The surface this nanobody covers on the ASC-1 transcription coactivator is mostly beta strands and their neighbouring loops, with acidic and basic side chains set among small hydrophobic patches. All structures and binding effects here are computed, and none has been measured.

Target sequence: MTIHEIKLDRKWFDRVANGTKRVEIRRADRDYQIGDQLVMREYEITILADRYTEREVTVDVTHVLYNVPGLSADYVALSISNPRVDEPGESATTEGDSQ

Starting nanobody: EVQLVESGGGVVQPGGSLRLSCAASGFTSFYGRMFWYRQAAGIERELIASISYDGNALYVDSVKGRFTISRDNSENTMYLQMNSLRAEDTGLYYCAKWRGGIPPPGPGDFVPGKVWGQGTLVTVSS

Numbering runs sequentially along each chain, not by an antibody scheme. Each mutant is built on the current lead and compared with it, beginning with the starting nanobody.

## Mutant 1: N56Y, D109I

The N56Y/D109I mutant is predicted to perform far worse than the current lead. In the lead, N56 in CDR2 hydrogen bonds to target D86, while D109 in CDR3 forms a salt bridge with target R26 and pairs backbones with target K7. The mutant cannot be placed reliably. Losing those polar side chains is a plausible cause, but either edit could be responsible.

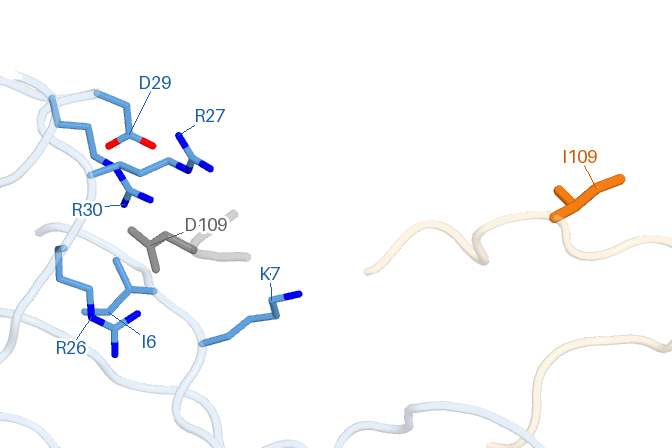
D109I laid onto the lead's pose near target K7, R26 and D29, with the old side chain gray, the new one orange and target residues blue. Throughout, dashed lines are the polar contacts of just the one model drawn; a bond that most other predictions lack is treated as absent in the text.

## Mutant 2: P103V, F110S

Given P103V and F110S, the binder is predicted to bind better. P103 rests against target D50, R51 and Y52. Valine keeps the Y52 contact and adds a backbone hydrogen bond to D50, plausibly because it has the amide hydrogen that proline lacks. Binder position 110 only grazes the target before and after, though its share cannot be separated. Both edits carry forward.

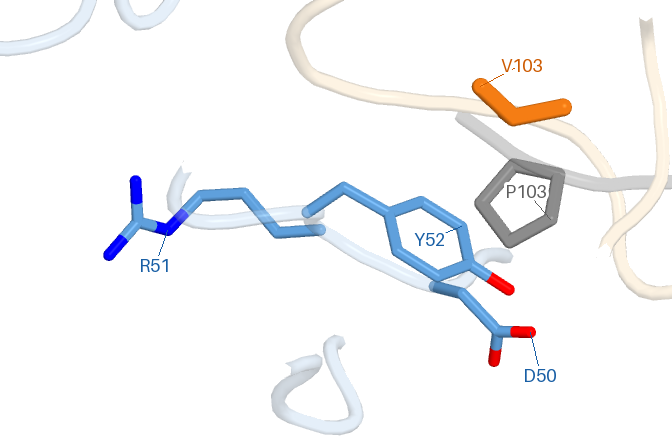
P103V beside target D50, R51 and Y52.

## Mutant 3: R33F, P112L

Under R33F and P112L, the interface is expected to become much weaker. R33 in CDR1 lies against target V39 and forms salt bridges with target E56 and D86, while P112 sits on target Y52. No dependable binding mode emerges. Phenylalanine seems a poor partner for two carboxylates, and replacing the proline may also disturb CDR3.

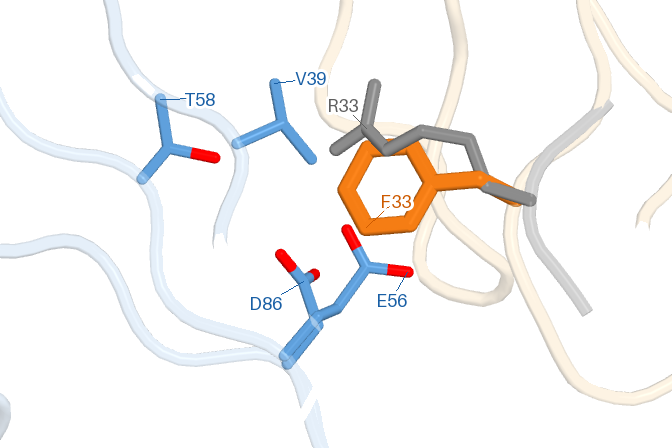
R33F overlaid on the lead's pose near target V39, E56 and D86.

## Mutant 4: S52G

S52G outperforms the current lead in the prediction. The serine hydrogen bonds to target D86, whereas glycine hardly reaches it. In exchange, the backbones of binder Y53 and D54 gain hydrogen bonds to that aspartate, although binder Y37 loses its bond to target E5. Removing the side chain probably lets CDR2 settle around the carboxylate. S52G joins the lead.

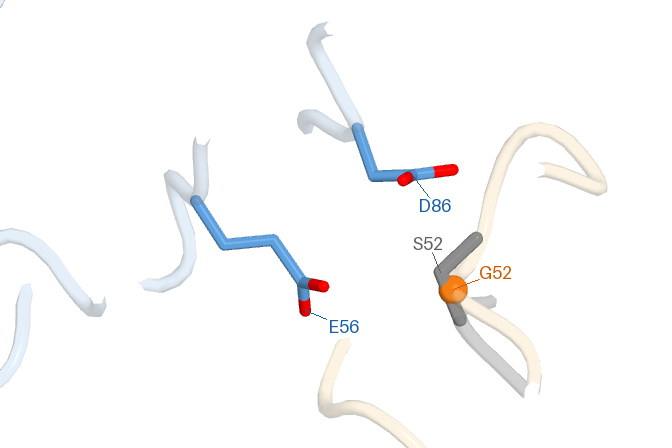
S52G next to target E56 and D86.

## Mutant 5: L58F, R99Y

With L58F and R99Y in place, predicted binding falls sharply. Binder L58 touches target I3 and T58, and phenylalanine trades the latter for target Q37. Y99 keeps the backbone bond to target R41. However, the binder shifts, and its D109 and V111 lose their contacts with target K7. Either new ring might force that move.

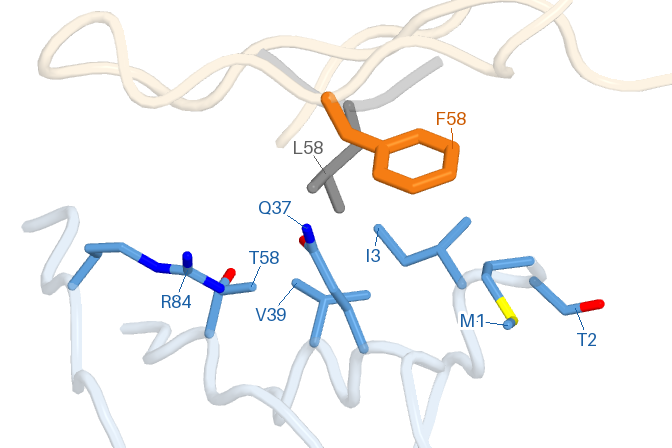
L58F among target I3, Q37 and T58.

## Mutant 6: R33L, V111I

Against the target, R33L/V111I is computed to do far worse than the current lead. Leucine cannot reproduce R33's salt bridges to target E56 and D86. Isoleucine adds bulk where V111 already fits against target I6, K7, R41 and Y52. Both are possible causes, but the modelled complex is too uncertain to show what happens.

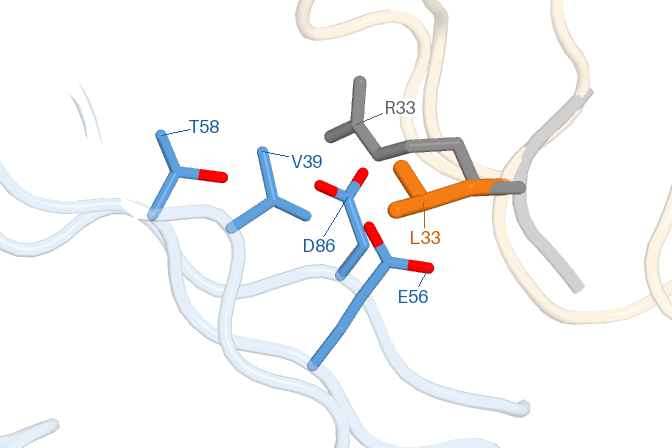
R33L superimposed on the lead's pose by target V39, E56 and D86.

## Mutant 7: Y59F, D109L

If the binder gets Y59F and D109L, it is expected to bind much worse. Y59 only brushes target M1 and I3, so suspicion falls on D109L, which puts a hydrocarbon where a carboxylate pairs with target R26. That remains an inference, since the edits come together and yield no trustworthy pose.

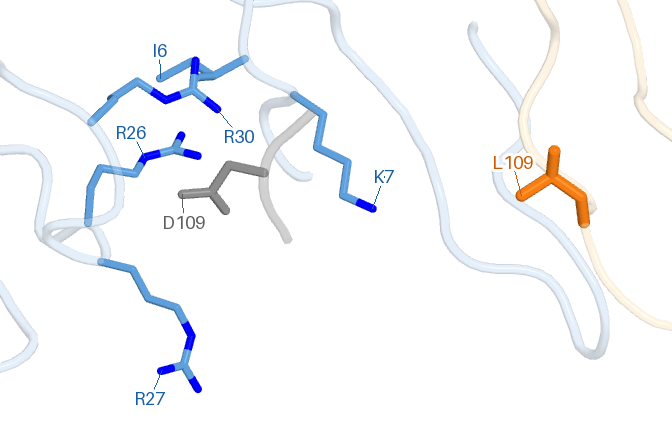
D109L laid onto the lead's pose near target K7, R26 and R30.

## Mutant 8: D109N, S110D

D109N and S110D together weaken the modelled interface. N109 keeps the backbone pairing with target K7 and hydrogen bonds to target R26, D29 and Y32, but the R26 salt bridge is gone. Binder position 110, previously peripheral, gains a salt bridge to target R30 while bringing negative charge near target D29. The new polar contacts apparently fail to repay these electrostatic costs.

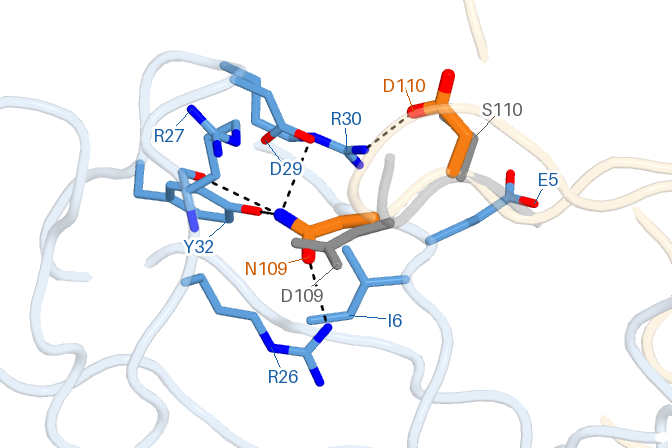
D109N and S110D with target R26, D29, R30 and Y32.

## Mutant 9: R33K, Y53F

The pair R33K/Y53F is predicted to underperform the current lead by a wide margin. Y53 bonds to target D86 through its backbone, which phenylalanine could also do. Lysine retains R33's charge but lacks the broad guanidinium group that may help it span target E56 and D86. With no reliable placement for the mutant, the cause stays open.

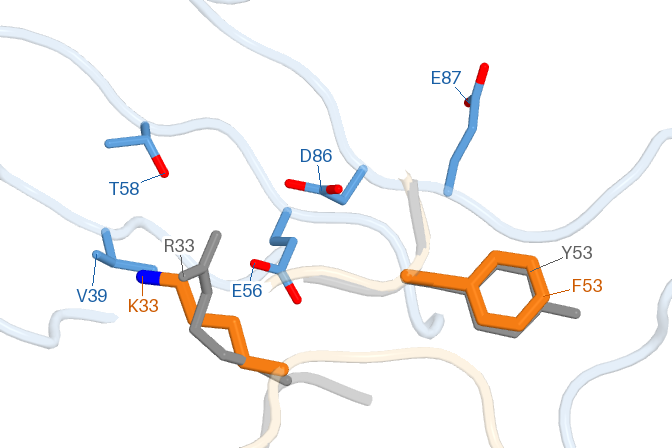
R33K and Y53F overlaid on the lead's pose near target E56, D86 and E87.

## Mutant 10: Y53A

With Y53A, computed binding drops steeply. Alanine keeps the backbone hydrogen bond to target D86, and binder V111 even gains contact with target E5, so the contacts do not explain the result. The aromatic ring might support the shape of CDR2.

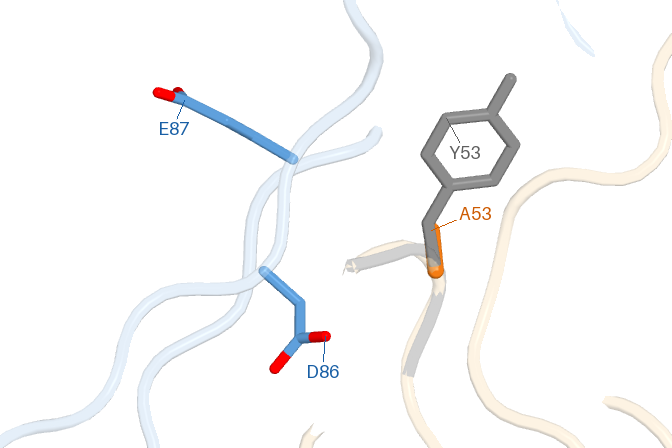
Y53A beside target D86 and E87.

## Mutant 11: G52H

The G52H mutant is expected to fare far worse than the current lead. Histidine presses against target E56, D86 and E87, where glycine makes little contact. Meanwhile, binder Y53 and D54 lose their backbone bonds to target D86, and binder R33 loses its backbone bond to target E56. These are the bonds that appear with S52G, suggesting that a side chain here obstructs the backbone's approach.

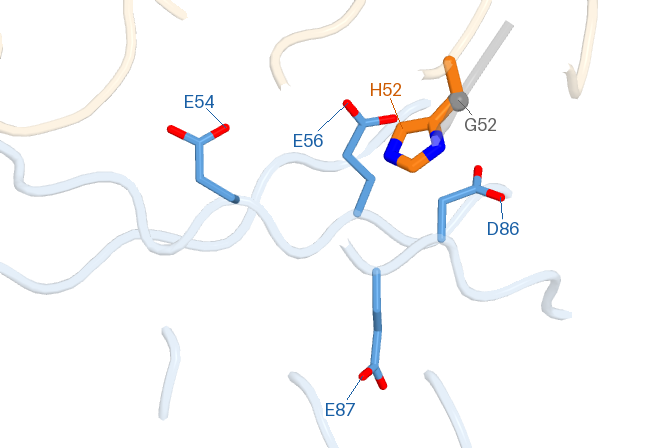
G52H among target E56, D86 and E87.

## Mutant 12: D54G, V103M

Give the binder D54G and V103M, and it is predicted to bind better. Glycine removes a negative charge beside target D86 while keeping the backbone bond to it. Methionine preserves valine's contacts with target D50 and Y52. Elsewhere, binder Y53 gains packing against target P88 and binder S110 bonds to target R30, although binder R33 loses its salt bridge to target D86. Relief of charge repulsion is a reasonable explanation, but neither edit is tested alone. Both enter the lead.

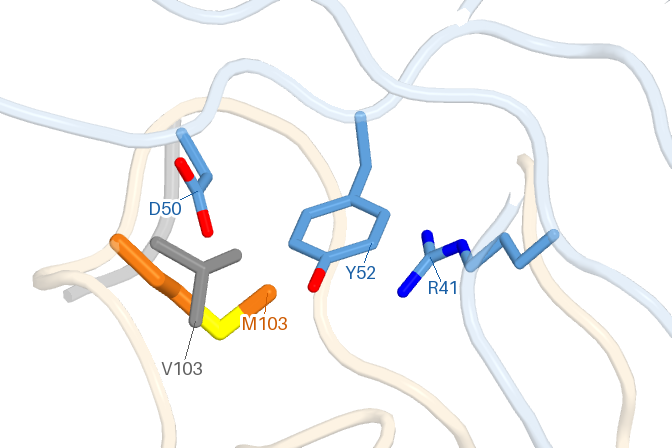
V103M near target R41, D50 and Y52.

## Mutant 13: Y31R, K114H

Under Y31R and K114H, the interface is predicted to weaken. Binder Y31 lies against target E54 and P88, and arginine keeps only the first contact. K114's salt bridge to target E5 becomes a hydrogen bond with histidine, which is usually uncharged. Lost ring packing and lost charge pairing could both contribute.

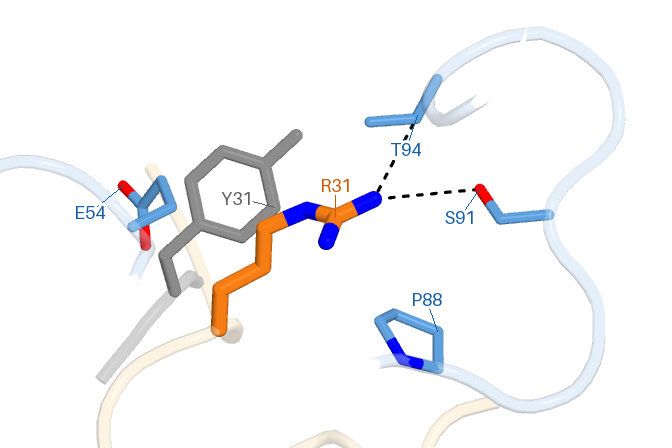
Y31R with target E54 and P88.

## Mutant 14: G54Y

G54Y roughly matches the current lead in predicted binding. Tyrosine keeps the backbone bond to target D86 and lies across target D86, E87 and P88, but binder Y31 and Y53 both lose contact with P88. It looks like an even trade, and suggests that this position does not need glycine specifically. The lead keeps G54.

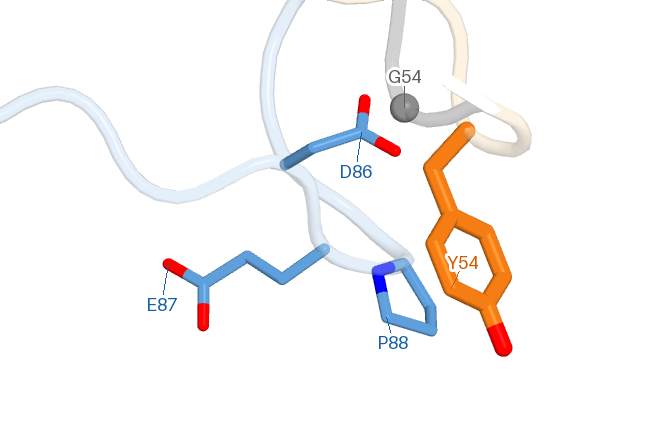
G54Y alongside target D86, E87 and P88.

## Mutant 15: R99D, G101Y

With R99D and G101Y in place, modelled binding falls. D99 loses the backbone bond that R99 makes to target R41. Y101 keeps glycine's backbone pairing with target Y52 and adds contact with target E54. The binder also shifts, lifting its I102 off target R51 and its P105 off target A49. This rearrangement of CDR3 may cost more than the new contacts return.

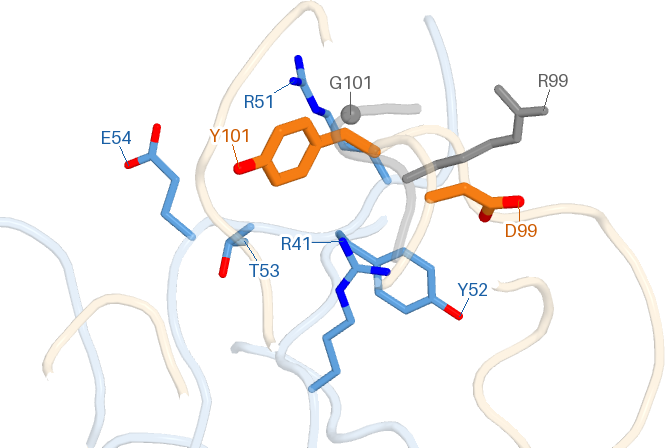
G101Y and R99D near target R41, Y52 and E54.

## Mutant 16: P105G

The P105G mutant is computed to perform about on par with the current lead. Proline's packing against target A49 largely disappears, while binder G106 gains a backbone bond to target K7. Either these changes offset each other or neither matters much. P105 stays.

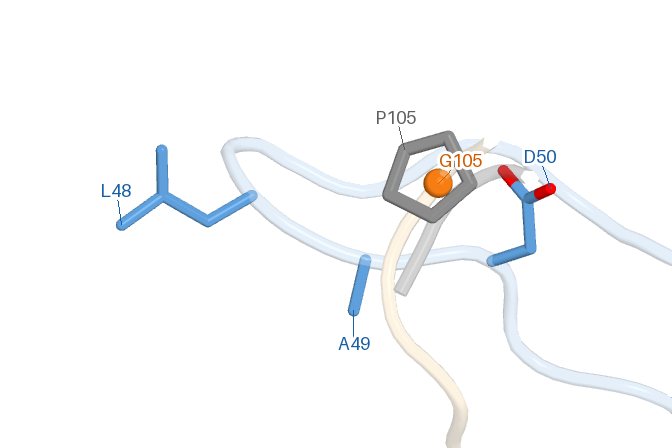
P105G by target L48, A49 and D50.

## Mutant 17: R33K, G52S

If given R33K and G52S, the binder is expected to bind far worse. Lysine retains arginine's packing against target V39 and its salt bridge to target E56. Serine regains its own bond to target D86, but binder Y53, G55 and N56 lose their backbone bonds to that residue. This fits the earlier results at binder position 52, although lysine may share the blame.

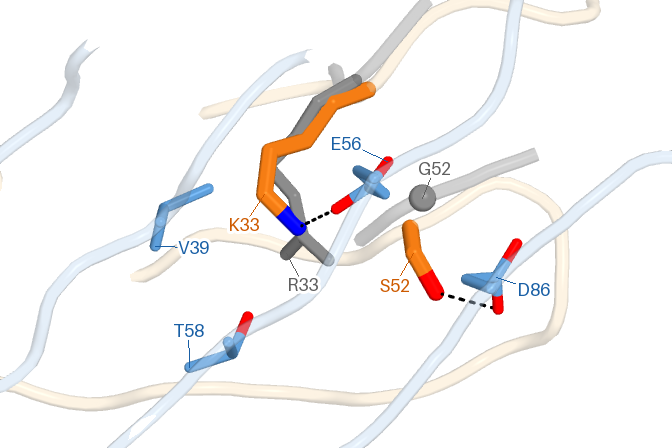
R33K and G52S with target V39, E56 and D86.

## The final lead

The best design overall is mutant 12. It differs from the start by S52G, D54G, P103M and F110S, is predicted to bind far better, and has a confidently modelled interface.

Final sequence: EVQLVESGGGVVQPGGSLRLSCAASGFTSFYGRMFWYRQAAGIERELIASIGYGGNALYVDSVKGRFTISRDNSENTMYLQMNSLRAEDTGLYYCAKWRGGIMPPGPGDSVPGKVWGQGTLVTVSS

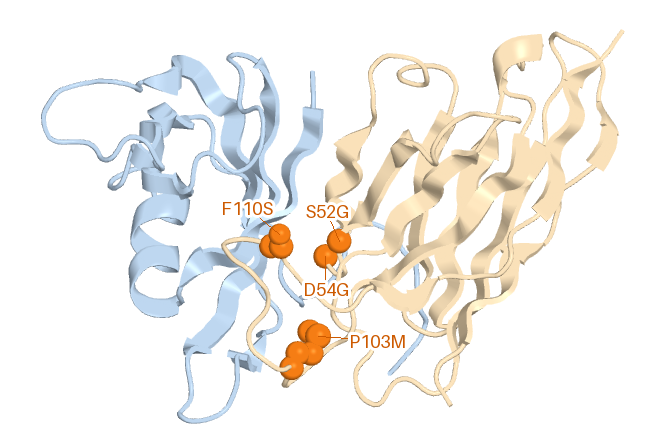
The whole final complex, with the target pale blue, the binder pale orange and side chains that differ from the start as orange spheres.

## What this target wants

The predictions favor a CDR2 that cups target D86 with the backbone of binder residues 53 to 56. Single edits give the clearest guidance here: glycine is preferred to serine or histidine at 52, and tyrosine to alanine at 53. Position 54 accepts glycine or tyrosine, and is probably best kept free of negative charge.

In CDR3, they favor backbone pairing from binder 101 and 103 to target Y52 and D50, with valine or methionine at 103 rather than proline. Serine suits binder position 110, and 105 tolerates proline or glycine.

The favored charge pairs are binder R33 with target E56, binder D109 with target R26, and binder K114 with target E5. Every mutant replacing one of these ranks lower, though each also carries a second edit. The same caveat applies to keeping binder Y31 against target P88, L58 against target I3, and V111 against target I6 and K7.

Overall, the predictions argue against hydrophobic replacements at the salt bridges, and against side chains that gain contacts at the expense of the backbone hydrogen bonds around target D86 and K7.